A minibinder for a cyanobacterial SprT-like protein, edit by edit

The target is an SprT-like domain-containing protein from Cyanophyceae.

Target sequence: MRLEDHTGKFSEAELQELVNFICNDLLSTEIDTEWLDVIRIRKDDRSGYRGYWKFKLRFDTQNQIDGIVAVVVLNYYYVRTLDALKEVLAHEYGHHWTLSHLLVNQRIIDVWKERIPIEYYQLRGLNNQAHAHDYSKGWHCCDKEIIAEDYRVLFAPKPYNENHRMVVNFDSPLVQPNQEIKKYIESLQTP

Starting binder sequence: MKRYAEIDLTIRGIEIDASLFDEDGNLLESYYELTDPDLNSEEILEKARELVKKVIELYEEKQ

Co-folded model of the target and the binder:
């Protein structure tokens, strides 16, 4: 995992705190941290995103998926302090943890178009939401974003685990994630 | 000598890019195809595997 600060606003020590945050404070393993190739901090006033996660599939010489090559981008235009970066990183690592398992272990390759498995839908009461699998009903209604916020609230330390954006910020039927949701997310560990 | 391939899936369904690397991460060859945006995960995976074979074949033809 590499750190690329395109803004010049953070010291090497501050950048190393982001790596230590993933490795020591979040739900992570040696394998999934290895699959995260780079954390990039840049200033982008045009995208509207505070951060995002993207990936490429990695194939071995036996033509099998043996991992991913992932990137987290943190947008300094909206996210200006180390504490704010950690909070956003916890959400984006929630994507990394949950979606890398779906890609590699369940072969759900079109992760932004396909539903998160039925087990999560049952735990979260999403079965009656016809469009929860994509962004057509908004960011707050998308299953990928809900599970990434569940990850952040369940596994990040204070204060980076506060104010679940689908529970606190809107008149939402969702409640704080419970132990069954926690166990589900923990079960997505890549072998 | 353990080579690997990276497959970049364009989310908007326009193309699938394959890149072949040596064990040190040096790019050996690349290849892409335009793709049907309506493919499901199994079909996309099958295409990705075909592109891995193709990029290896293209590299080896040049040796």
């Amino acid at each position: 995992m590499r750190l690329e600060d395109h803004t010049g606003k953070f010291s090497e020590a501050e950048l190393q705190e982001l790596v230590n945050f993933i490795c020591n404070d979040l739900l992570s393993t040696e394998i999934d941290t290895e699959w995260l190739d780079v954390i990039r901090i840049r200033k982008d006033d045009r995208s509207g995103y505070r951060g995002y996660w993207k990936f490429k599939l990695r194939f071995d010489t036996q033509n099998q998926i043996d991992g991913i090559v992932a990137v987290v981008v943190l947008n300094y235009y909206y996210v200006r302090t180390l504490d704010a970066l950690k909070e956003v990183l916890a959400h984006e690592y929630g994507h990394h943890w949950t979606l890398s398992h779906l890609l590699v272990n369940q072969r759900i390759i079109d992760v932004w178009k396909e539903r998160i498995p039925i087990e999560y839908y049952q735990l979260r009461g999403l079965n009656n939401q016809a469009h929860a699998h994509d962004y057509s009903k908004g960011w707050h209604c998308c299953d990928k974003e809900i599970i990434a916020e569940d990850y952040r609230v369940l596994f990040a330390p204070k204060p980076y685990n506060e104010n679940h954006r689908m529970v606190v910020n809107f008149d939402s039927p969702l409640v704080q994630p419970n132990q069954e949701i926690k166990k589900y997310i923990e079960s997505l560990q890549t072998p | 000598m353990k080579r690997y391939a990276e497959i970049d899936l364009t989310i908007r369904g326009i193309e699938i890019d394959a890149s072949l690397f040596d064990e040190d991460g040096n790019l050996l060859e690349s290849y892409y195809e335009l793709t049907d945006p309506d493919l499901n995960s199994e079909e996309i995976l099958e295409k990705a595997r075909e592109l891995v074979k193709k990029v290896i074949e293209l590299y080896e033809e040049k040796q």

All structures and binding effects described here are computed predictions, not measurements.

The first mutant is A5G+L9I+R49H, and it scores above the starting design. On the binder's first helix, Arg49 rested against target Asn63, close to the like charge of target Arg107. His49 removes that repulsion, lies against target Phe59 and hydrogen bonds to the backbone and side chain of Asn63. The pose also shifts along the binder's first strand. Gly5 loses the backbone hydrogen bond that Ala5 made to Phe59, while Ile9 reaches Phe59 and takes over from binder Ile7 in pairing with the backbone of target Leu57. Isoleucine suits strands and may favor this alignment, but no single edit can be credited. This mutant becomes the parent, the best design so far, on which edits are made until another replaces it.

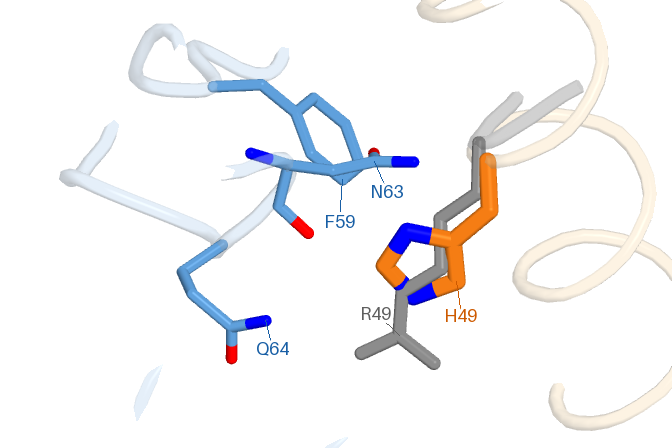
R49H with target Phe59, Asn63 and Gln64, showing the old side chain in gray, the new one in orange and the target residues in blue. Dashes in these pictures mark polar contacts in a single prediction; some don't hold up in repeat predictions, and the text doesn't count them.

With D8Y, predicted affinity falls sharply. Binder Asp8, on the strand, lies against target Lys56 and forms a salt bridge with target Arg58. Tyr8 touches both, and target Val69 too, but has no negative charge. Beside these basic residues, extra surface is probably a poor trade for an acid. Asp8 stays.

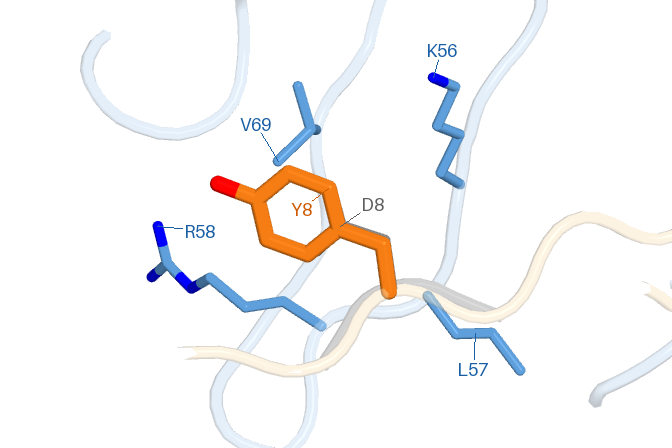
D8Y with target Lys56, Leu57, Arg58 and Val69.

Y4P is predicted to be helpful. Binder Tyr4, in the loop before the strand, leans on target Thr61, which Pro4 only grazes. The contacts therefore do not explain the gain, though proline may usefully stiffen the loop. Pro4 is carried forward in the new parent.

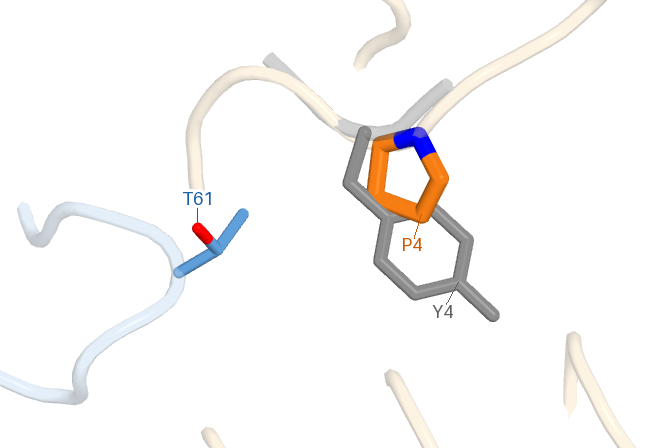
Y4P beside target Thr61.

V52I scores far below the parent. Binder Val52 sits on the helix against target Phe59 and Asn63, and with Ile52 the binder can no longer be placed reliably on the target. Isoleucine is only a methylene group larger, which suggests that there is little spare room here. The parent keeps Val52.

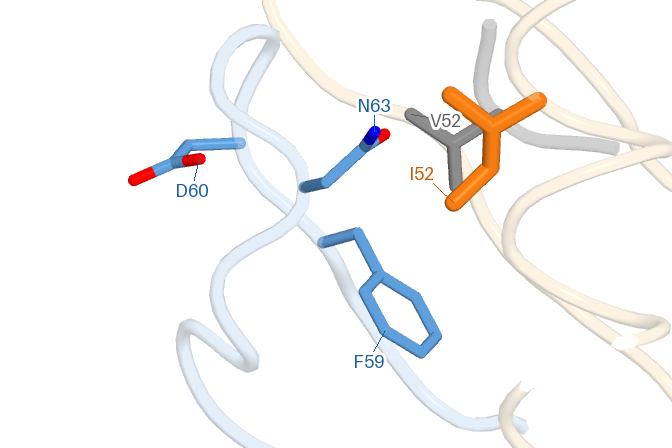
V52I with target Phe59, Asp60 and Asn63.

For I9W, the predicted effect is strongly negative. Binder Ile9 pairs its backbone with target Leu57 and sets its side chain against target Phe59. The mutant has no dependable bound arrangement from which to read new contacts. Perhaps the large indole ring cannot fit while the strands stay paired. The edit is dropped.

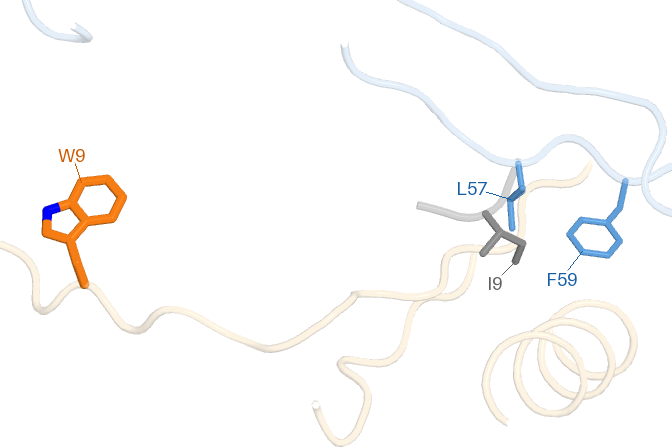
I9W laid onto the parent's pose, with target Leu57 and Phe59.

K53L is predicted to be very harmful. Binder Lys53, on the helix, only brushes target Asn63, yet with leucine the binder's position becomes uncertain. So slight a contact does not account for so large a loss. Lys53 is retained.

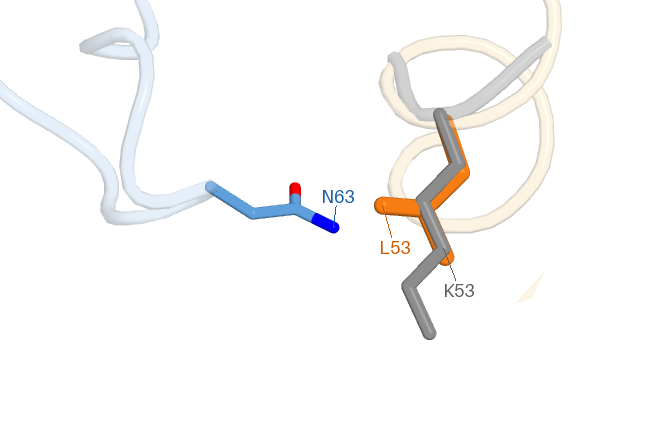
K53L laid onto the parent's pose, beside target Asn63.

With H49M+K53Q, predicted affinity falls steeply, and no trustworthy complex emerges. Methionine cannot reproduce the side-chain hydrogen bonding between binder His49 and target Asn63, which is a plausible cause. However, Gln53 also replaces a lysine that has just proved sensitive, so the blame cannot be assigned. Neither edit is kept.

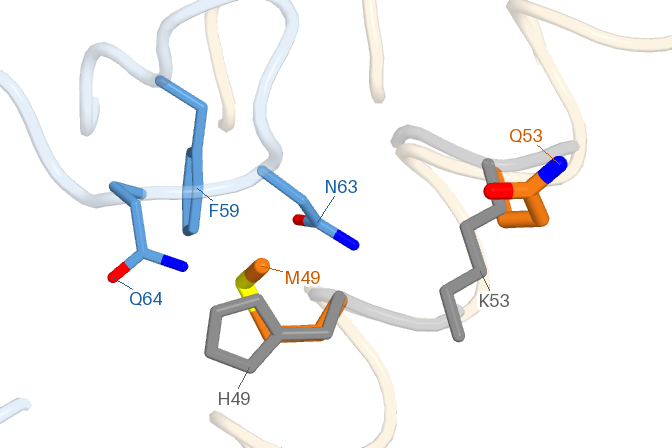
H49M+K53Q laid onto the parent's pose, with target Phe59, Asn63 and Gln64.

The mutant K53F scores far below the parent. An aromatic ring replaces the binder's flexible, charged lysine next to target Asn63, and the binding mode is left unresolved. A bulky hydrophobic group may be out of place beside that polar residue, although the contacts offer little evidence. The parent stands.

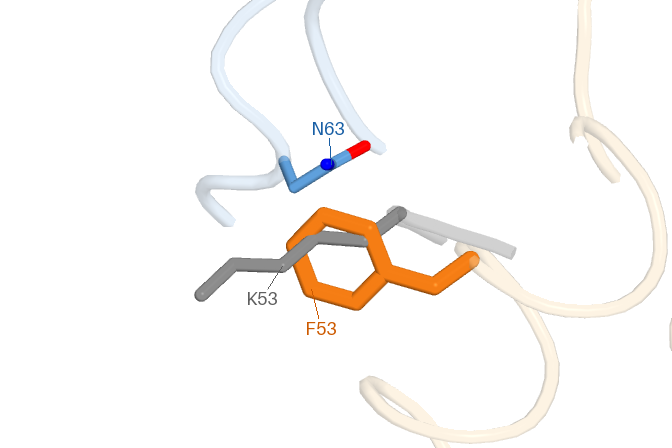
K53F beside target Asn63.

D8K+I11H+S41M has a strongly negative predicted effect and gives no reliable placement. Lys8 reverses the binder's charge beside target Lys56 and Arg58. His11 replaces a strand isoleucine that only skims target Ile109. Met41 removes the hydroxyl of Ser41, a helix residue that hydrogen bonds to the backbone of target Ile109 and Asp110 and to target Glu114. Charge repulsion and lost hydrogen bonds are both likely suspects, but this mutant cannot separate them. All three edits are discarded.

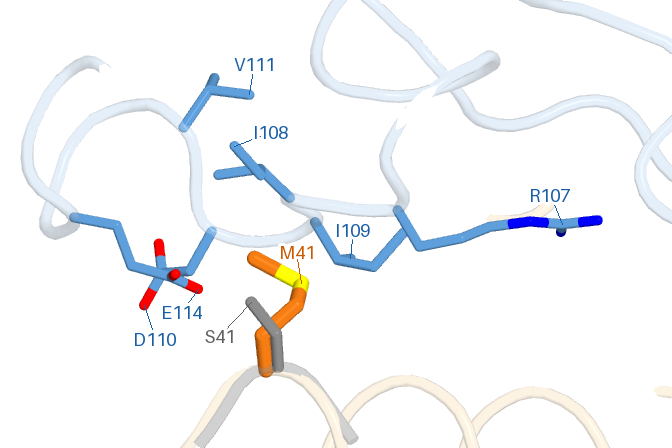
S41M laid onto the parent's pose, with target Arg107 through Val111 and Glu114.

Predicted affinity falls a long way with I9M+K53R. Met9 puts a flexible, unbranched side chain where binder Ile9 met target Phe59, and Arg53 keeps a positive charge near target Asn63 in a larger group. The modelled complex is too uncertain to show new contacts. Losing the strand-favoring shape of isoleucine may matter, but either edit could be responsible, and neither goes forward.

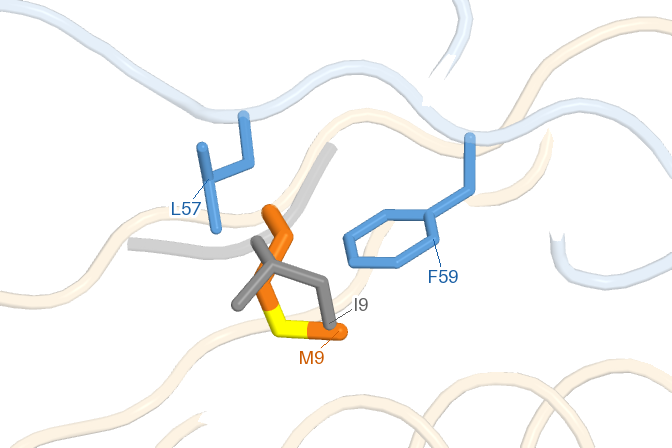
I9M with target Leu57 and Phe59.

S41A is predicted to be highly harmful. Alanine is serine without its hydroxyl, so this comparison is especially informative. The hydrogen bonds to target Glu114 and to the backbone of target Ile109 and Asp110 disappear, and binder Ala41 makes only glancing contact with that loop. Binder Ile44 also loses touch with Asp110. The hydroxyl appears to fasten this end of the helix to the target, and Ser41 stays.

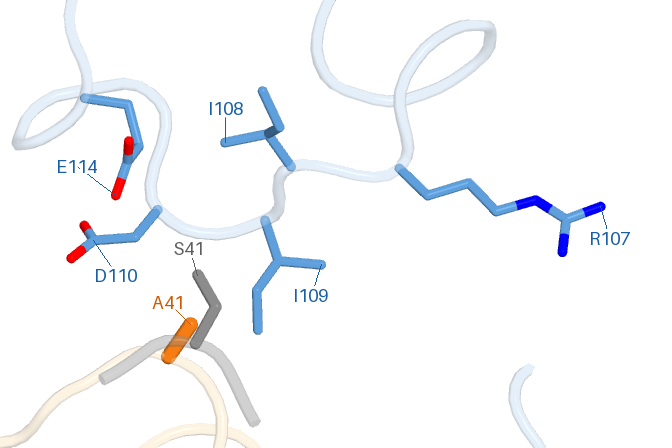
S41A with target Arg107 through Asp110 and Glu114.

E6N+T10K+I44E scores far below the parent. On the strand, Asn6 still touches target Arg58 but loses the salt bridge that Glu6 made to it. Lys10 contacts target Lys56, as Thr10 did, but now brings a positive charge. On the helix, Ile44 rested on target Asp110, and Glu44 keeps that contact and gains a salt bridge with target Lys113. It also sits near the negative charges of target Asp110 and Glu114, which may outweigh the new attraction. The individual effects are unknown, and the parent is unchanged.

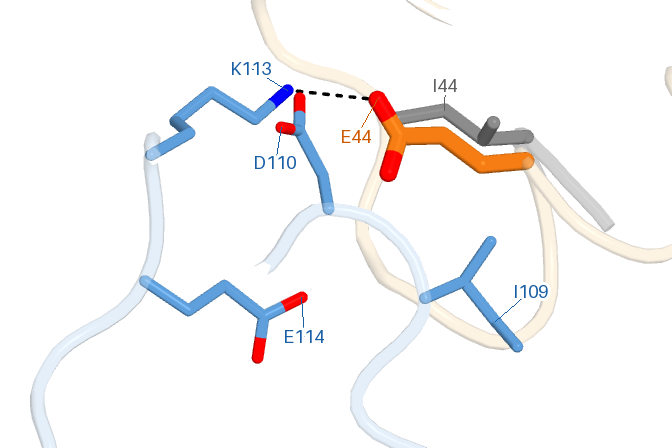
I44E with target Ile109, Asp110, Lys113 and Glu114.

K53V is predicted to be harmless, scoring about level with the parent. Binder Val53 grazes target Asn63 much as lysine does. The position evidently does not require a positive charge, and hydrophobicity alone cannot explain the leucine and phenylalanine results. Valine's smaller size may be the difference. With no gain, the parent keeps Lys53.

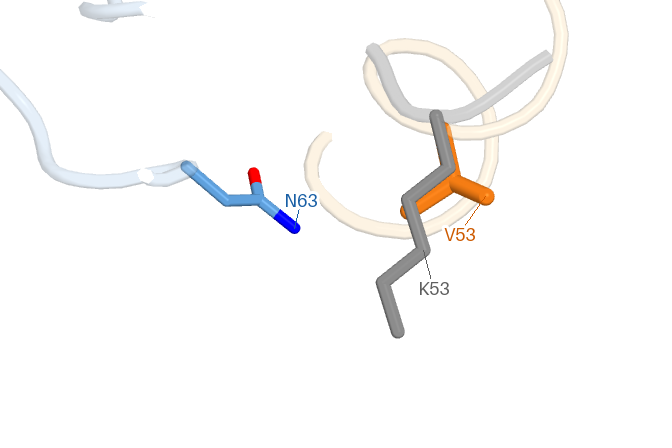
K53V beside target Asn63.

With S41L, the predicted effect is large and negative, and the binder finds no convincing position. Leucine cannot make the side-chain hydrogen bonds from binder Ser41 to target Ile109, Asp110 and Glu114, and it may crowd that loop. Since the small alanine also fares badly, the missing hydroxyl is the simplest shared explanation. The edit is set aside.

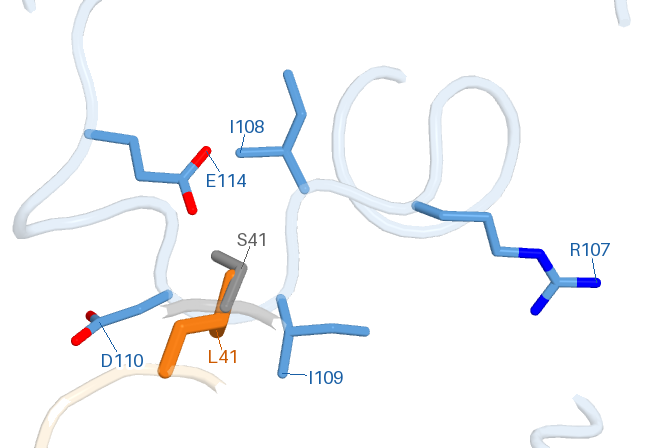
S41L with target Arg107 through Asp110 and Glu114.

H49R, a return to the starting residue, scores below the parent. Binder Arg49 still lies against target Phe59 and Asn63 and keeps the hydrogen bonds that involve backbone atoms. It loses the bond between the histidine and Asn63 side chains, however, and brings positive charge back near target Arg107. Either change could explain the drop. This reversal isolates one edit from the first mutant and supports a benefit from His49 itself, which is retained.

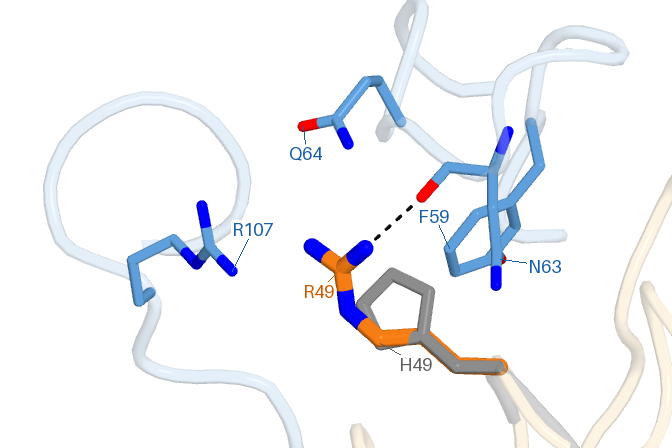
H49R with target Phe59, Asn63, Gln64 and Arg107.

With E6A+D8E, predicted affinity rises. Binder Glu6 had a salt bridge with target Arg58 but also lay near the like charge of target Asp66. Ala6 gives up both and only skims the target. The longer Glu8 forms a salt bridge with target Lys56 in place of Asp8's bridge with Arg58, and reaches target Val69. Binder Ile7 meanwhile loses contact with target Thr61. Less repulsion, better reach or both may account for the gain. The two edits enter the parent together.

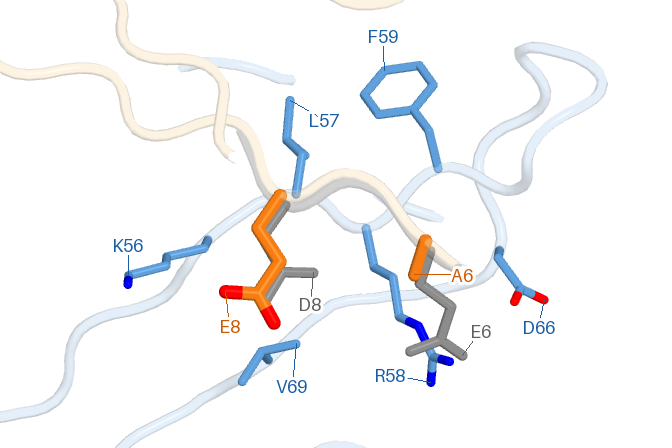
E6A+D8E with target Lys56 through Phe59, Asp66 and Val69.

T10D has a positive predicted effect. Binder Thr10 hardly reaches target Lys56 in this parent, whereas Asp10 settles against it. An acid beside lysine is plausibly favorable, although no salt bridge is modelled. Asp10 is kept.

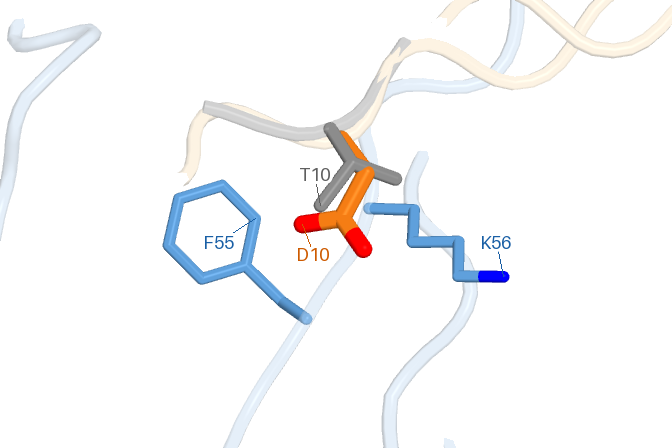
T10D with target Phe55 and Lys56.

The best design overall is Y4P+A5G+E6A+D8E+L9I+T10D+R49H. It scores far above the start, and its interface is predicted with confidence.

Final binder sequence: MKRPGAIEIDIRGIEIDASLFDEDGNLLESYYELTDPDLNSEEILEKAHELVKKVIELYEEKQ

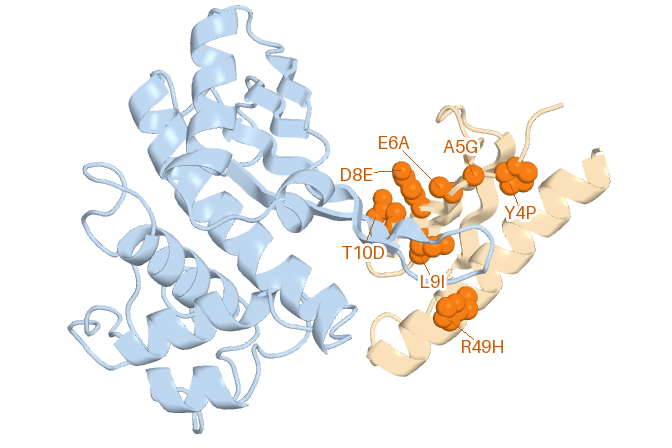
The whole final complex, with the target in pale blue, the binder in pale orange and the side chains that differ from the start as orange spheres.

The predictions favor a binder that pairs a strand with the target's own and lays a helix alongside it. The backbones of binder Ile7 and Ile9 hydrogen bond to target Phe59 and Leu57, respectively. Binder Ile9, Leu45, Ala48, His49 and Val52 gather around Phe59, and the fit there seems tight: isoleucine is favored over tryptophan at position 9, and valine over isoleucine at 52.

Around that center, the predictions favor well-matched polar groups. Binder position 41 wants serine, whose hydroxyl engages target Ile109, Asp110 and Glu114, and position 49 wants histidine to hydrogen bond with target Asn63. Acids are preferred at binder positions 8 and 10, facing target Lys56, even though the final model shows close contact there without a salt bridge. Proline is favored at position 4, and position 6 can be as small as alanine, at least alongside Glu8.

The predictions argue against nonpolar replacements for binder Ser41, tyrosine in place of the acid at position 8, and arginine at 49 near target Arg107. Lysines facing target Lys56 and an acid at binder position 44 are also suspect, though they appear only in combined mutants. Binder position 53 is best left as lysine or valine: despite its faint contact with the target, leucine or phenylalanine there sharply lowers predicted affinity.